Reading the interface of a minibinder against ribonuclease H

The surface covered by the binder centres on an exposed strand of ribonuclease H from Gammaproteobacteria, with loops and helices on either side. The binder, a 94-residue miniprotein, lays its own strand alongside it and rests its third helix nearby. All structures and effects on binding described here come from computation, and none from experiment.

Target sequence: MTQQYTYTLATDGACNTNHTKASVRVAGWGFLAVRSDGRKVERCGFCVGAGESNQTGELEAVIQGLSLLKPGSVVEVLTDSAYVINGATQWLAGWKAKGWKRADNKPVQNRDRWEQLDNLLNTRQVTFKKVKGHSGHPMNERADQLAVAGMNRAGM

Starting binder: DIVENIREQIEDLMKNNPDFKKKFKKNRKEMEKKLEEFIKKSKGKPSFHSLLSFLAEFMISIGPQTLRFYFFDDEDGEEQARKLLELLRELFEE

At the start, binder residues Leu67, Phe69 and Phe71 pair through their backbones with target Val48, Phe46 and Cys44. Each round edits the baseline, meaning the best binder so far.

Problem: What do F69V in the binder's strand and F71Y in the following loop do together?

Solution: The pair is predicted to be neutral, so the baseline stays. Backbone pairing survives. Val69 loses the old ring's contact with target Val48, while Tyr71 shifts from target Phe46 to Cys44 and adds a hydrogen bond to Arg153. Losses and gains may cancel.

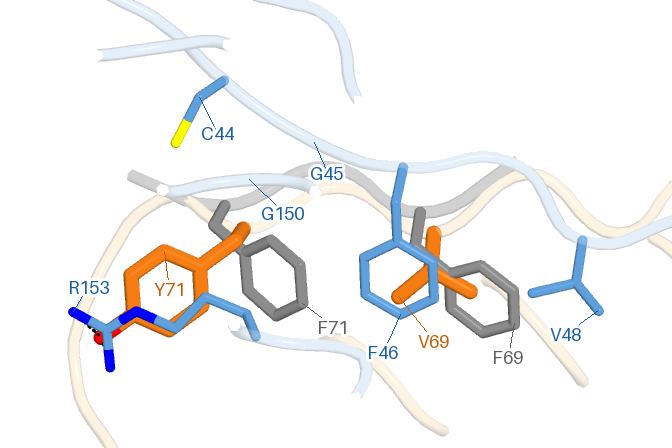
F69V and F71Y near target Cys44, Phe46, Val48 and Arg153, with old side chains gray, new ones orange and target residues blue. In every panel, a dashed line is a polar contact in that particular model; the discussion ignores those that don't recur across predictions.

Problem: How does T66L, in the loop before the strand, fare?

Solution: The modelled interaction gets weaker. Thr66 hydrogen-bonds to target Glu52, whereas the leucine variant has no reliably placed complex. Leucine's lack of a hydrogen-bonding group is a possible cause.

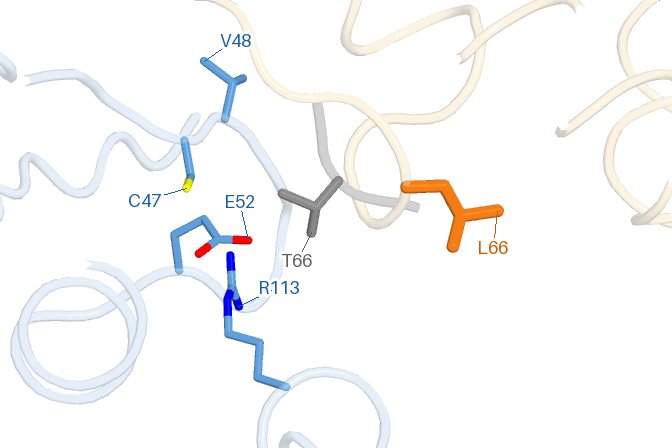
T66L overlaid on the baseline's pose, near target Cys47, Glu52 and Arg113.

Problem: What follows from L67V, at the start of the strand?

Solution: The calculation sees essentially no difference, and the edit is not kept. Either residue bonds to target Val48 through the backbone, which valine can supply as well as leucine.

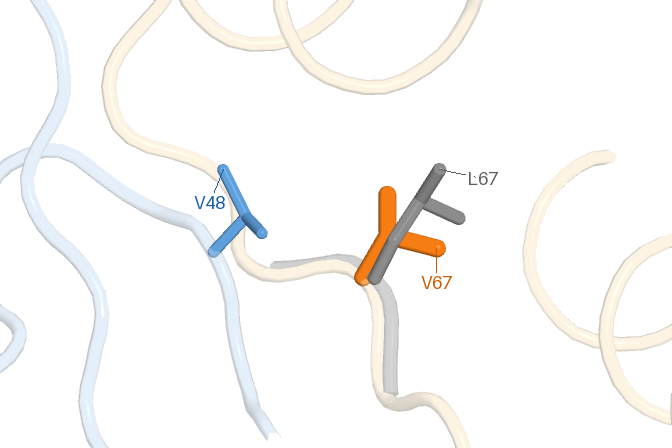
L67V beside target Val48.

Problem: What happens when Y70T and F71A remove two rings at the strand's end?

Solution: The pair is predicted to be beneficial and enters the baseline. Thr70 still rests on target Trp29. Ala71 keeps its backbone pairing and its contact with target Arg153, trading Phe46 for Cys44. Binder His49 and Leu52 gain contacts with target Ala154 and Met156, respectively, although binder Arg68 loses its salt bridge to target Asp112. Smaller side chains may let the binder settle differently, but neither edit can be credited alone.

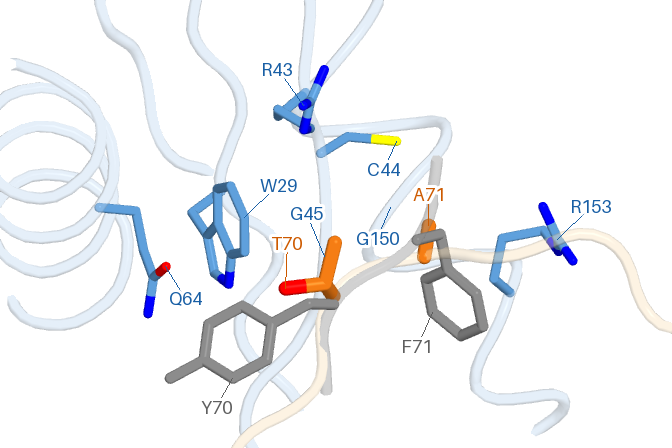
Y70T and F71A near target Trp29, Cys44 and Arg153.

Problem: What about E57Q in the third helix, with F72L in the loop after the strand?

Solution: This combination is disfavored by the calculation. Gln57 leans on target Lys21, which the glutamate only grazed, but gives up a charge complementary to it. Leu72 loses Phe72's backbone hydrogen bond to target Arg153. Either loss could be responsible.

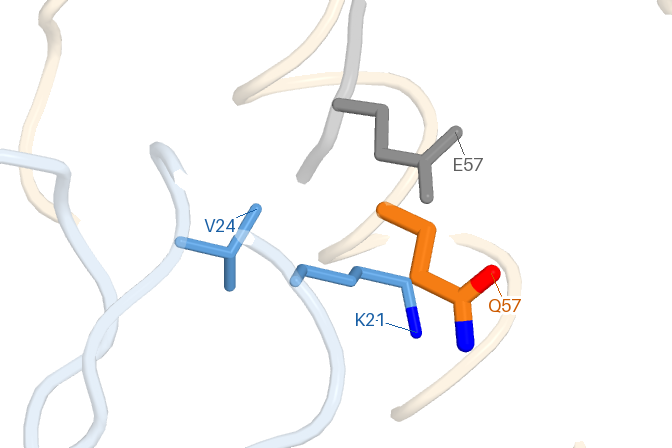
E57Q near target Lys21 and Val24.

Problem: Does K34Q, in the second helix, make a difference?

Solution: It is predicted to be neutral, and the baseline stands. Neither residue makes lasting contact with the target, which probably explains the indifference.

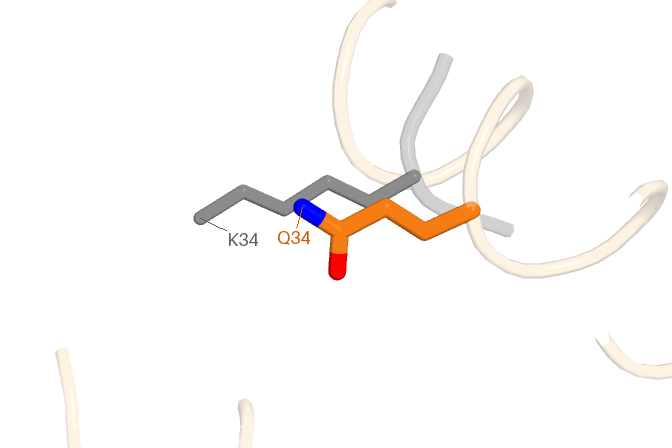
K34Q, with no target residue near enough to draw.

Problem: How does the strand respond to L67N with F69A?

Solution: The modelled interaction gets much weaker. The original residues pair with target Val48 and Phe46, and Phe69 also lies against Phe46; the variant cannot be placed with confidence. Asparagine and alanine offer less hydrophobic surface and suit strands less well, so the pairing may be undermined.

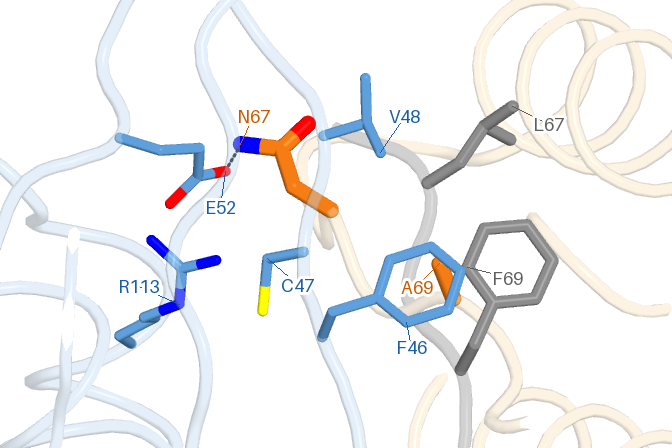
L67N and F69A near target Phe46, Cys47 and Val48.

Problem: What does I60L, a swap of isomers in the third helix, do?

Solution: It is computed to be unfavorable. Ile60 nestles against target Ser23, Val24, Gly49 and Ala50, and leucine loses Ser23. Moving the branch farther from the backbone seems to spoil the fit.

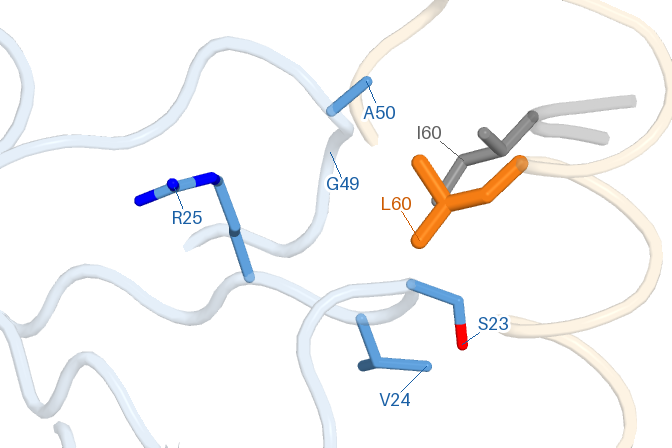
I60L among target Ser23, Val24, Gly49 and Ala50.

Problem: What is the effect of T66W in the loop before the strand?

Solution: The modelled interaction gets much stronger, and Trp66 joins the baseline. Threonine touches target Cys47 and bonds to Glu52. Tryptophan keeps Cys47, spreads onto Asp112 and Arg113, and hydrogen-bonds to Asp112. Its broad ring and hydrogen-bond donor plausibly suit this partly charged patch, and leucine offered neither.

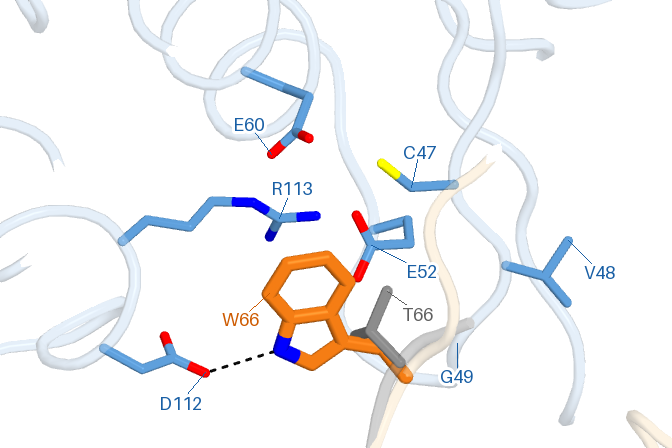
T66W near target Cys47, Glu52, Asp112 and Arg113.

Problem: What does Q65K do in the same loop?

Solution: The edit is predicted to be deleterious. Glutamine only skims target Gly49, and lysine skims Val48 through Ala50. Meanwhile binder Ile60 loses contact with target Gly49 and Ala50, so the cost may be indirect.

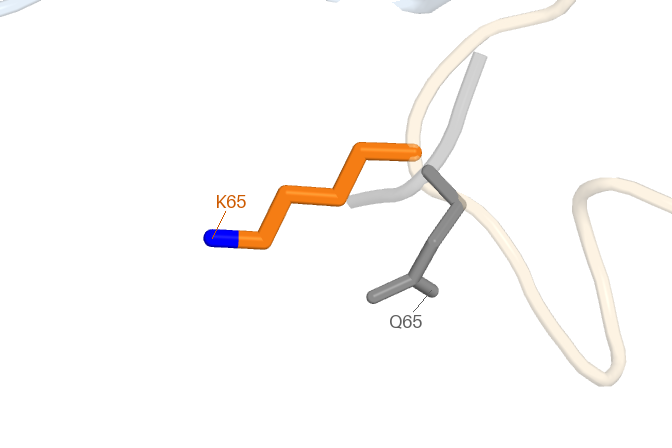
Q65K, with no target residue within drawing range.

Problem: How do I60E in the helix and W66T in the loop fare together?

Solution: They are strongly disfavored by the calculation. The new glutamate retains only target Ala50 from isoleucine's patch, and threonine exchanges tryptophan's contacts for target Glu52. A charge probably suits the largely nonpolar patch poorly, though this round cannot separate the two costs.

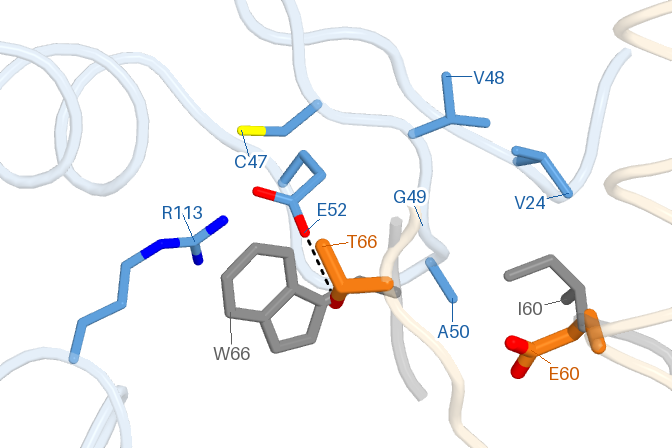
I60E and W66T near target Val24, Cys47, Ala50 and Glu52.

Problem: What does F69V do by itself on the present baseline?

Solution: It is computed to be very unfavorable. Val69 still pairs with and touches target Phe46, but the backbone hydrogen bond to target Trp29 disappears. The same edit was tolerated alongside F71Y in the starting design, which lacked that bond, so the value of Phe69 appears to depend on its surroundings.

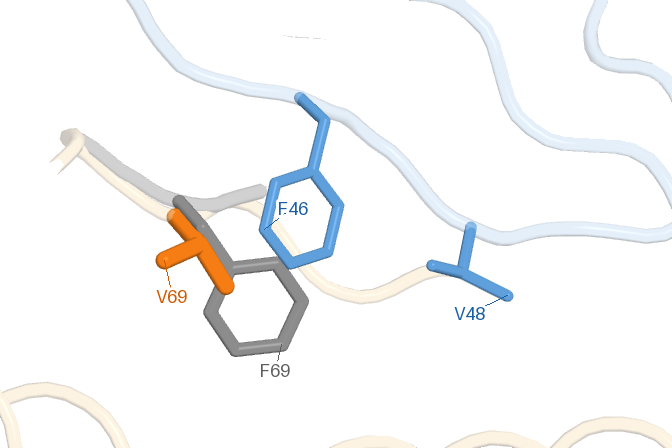
F69V beside target Phe46 and Val48.

Problem: What happens when A56L enlarges a side chain in the third helix?

Solution: The modelled interaction gets weaker. Alanine touches target Val24, whereas leucine meets Val48. Binder Leu52 also loses target Phe46, and binder Ile60 loses target Ala50, suggesting that the bulk nudges the helix away.

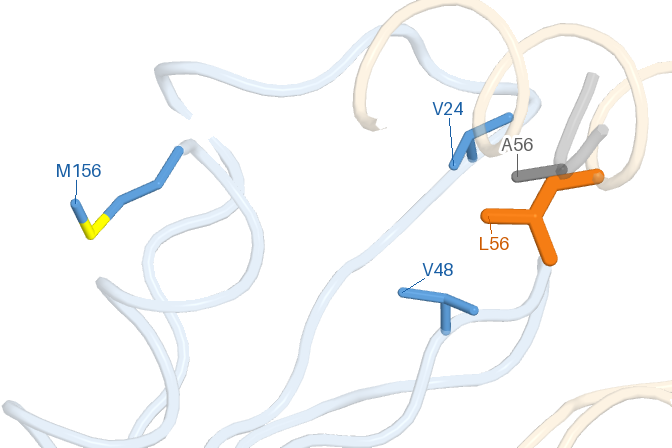
A56L near target Val24, Val48 and Met156.

Problem: What comes of R68H in the strand, with F72Y in the following loop?

Solution: The pair is predicted to be strongly deleterious. Binder Arg68 forms a salt bridge with target Glu60 and a hydrogen bond with Gln116, and binder Phe72 bonds through its backbone to target Arg153. The variant's placement is too uncertain to read. Histidine, shorter and mostly uncharged, would struggle to replace arginine, but tyrosine may share the blame.

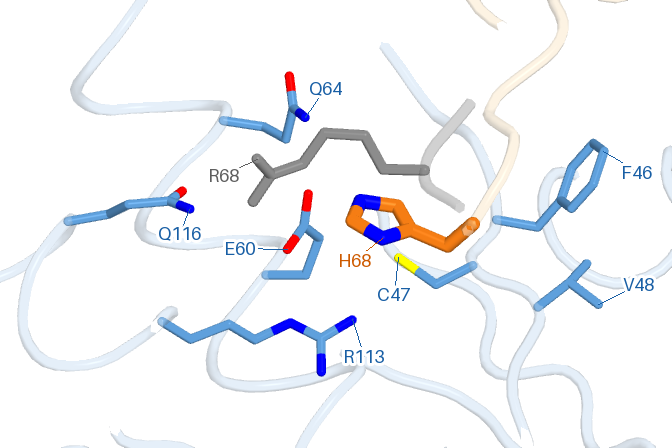
R68H overlaid on the baseline's pose, near target Glu60, Arg113 and Gln116.

Problem: How does I60V, one carbon shorter, fare in the third helix?

Solution: It is favored by the calculation and becomes part of the baseline. Valine touches the same target residues, Ser23, Val24, Gly49 and Ala50, so the contacts alone do not explain the gain. It keeps isoleucine's branch near the backbone and may fit more comfortably.

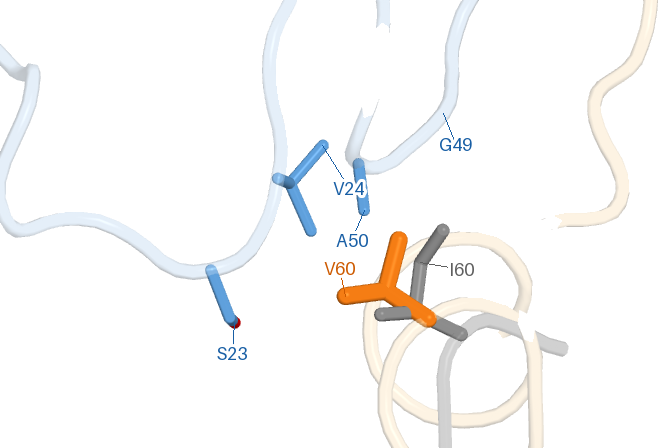
I60V among target Ser23, Val24, Gly49 and Ala50.

Problem: With Val60 in the binder, what does Q65K do?

Solution: It is again computed to be unfavorable. Lysine merely brushes target Val48 through Ala50, where glutamine brushed Gly49. This time binder position 60 keeps its contacts, so their earlier loss cannot be the whole explanation, and the cause remains unclear.

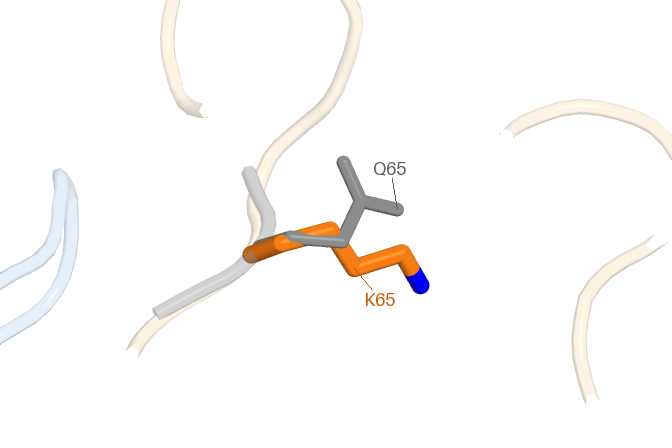
Q65K, with no target residue close enough to show.

Problem: And if Q65K is combined with W66T?

Solution: The modelled interaction gets much weaker. Lys65 stays at the fringe, while Thr66 keeps target Cys47 and bonds to Glu52 but gives up Asp112 and Arg113.

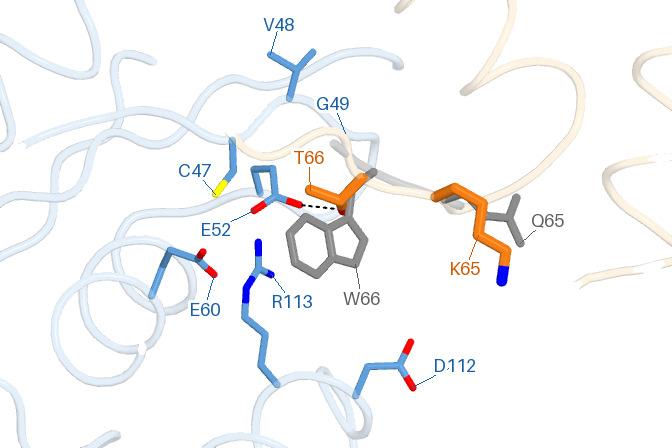
Q65K and W66T near target Cys47, Glu52, Asp112 and Arg113.

Problem: What does W66T do alone?

Solution: It is predicted to be deleterious, though less so than with Q65K. Threonine again trades target Asp112 and Arg113 for Glu52, and binder Arg68 regains target Cys47 without making up the loss. Both loop edits therefore appear to contribute to the previous result.

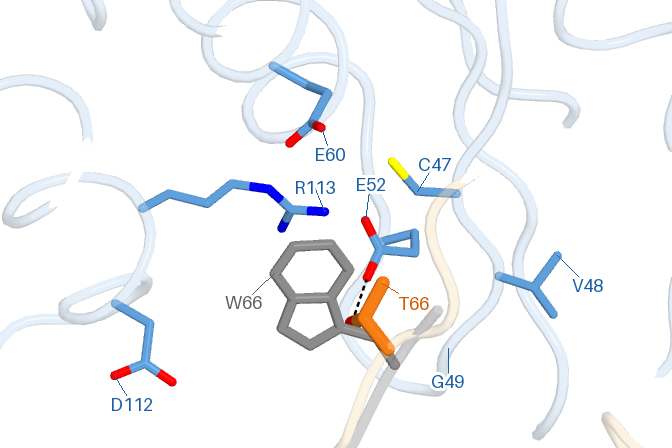
W66T near target Cys47, Glu52, Asp112 and Arg113.

The best design overall carries I60V, T66W, Y70T and F71A. Its interface is confidently modelled, and it is predicted to bind much better than the start.

Final binder: DIVENIREQIEDLMKNNPDFKKKFKKNRKEMEKKLEEFIKKSKGKPSFHSLLSFLAEFMVSIGPQWLRFTAFDDEDGEEQARKLLELLRELFEE

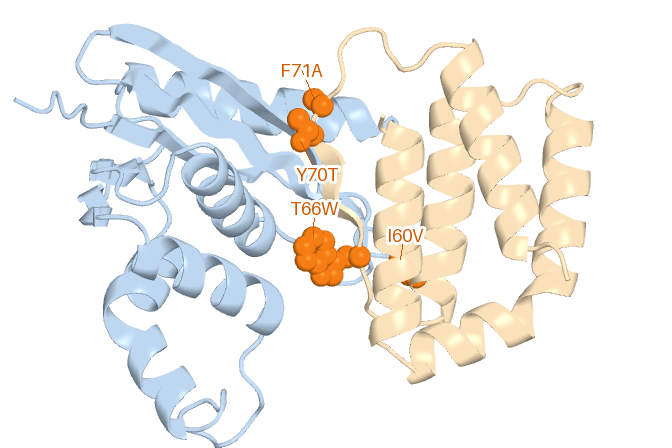
The final complex, with the target pale blue, the binder pale orange and side chains that differ from the start as orange spheres.

What does this target want? The predictions favor a binder strand whose positions 67, 69 and 71 pair with target Val48, Phe46 and Cys44. Leucine or valine serves at 67, and phenylalanine is preferred at 69 once threonine and alanine occupy 70 and 71, a small pair favored together. Just before the strand, tryptophan at 66 covers target Cys47 and Arg113 and bonds to Asp112. Arginine at 68 reaches target Glu60 and Gln116, though it was never replaced alone. On the helix, the calculations prefer small nonpolar side chains, alanine at 56 and valine at 60, against the patch around target Val24 and Val48.

They disfavor leucine at binder positions 56, 60 and 66, and lysine at 65. They also argue against the tested combinations that strip the strand's hydrophobic side chains, put a charge at 60, or replace Phe72 along with Glu57 or Arg68.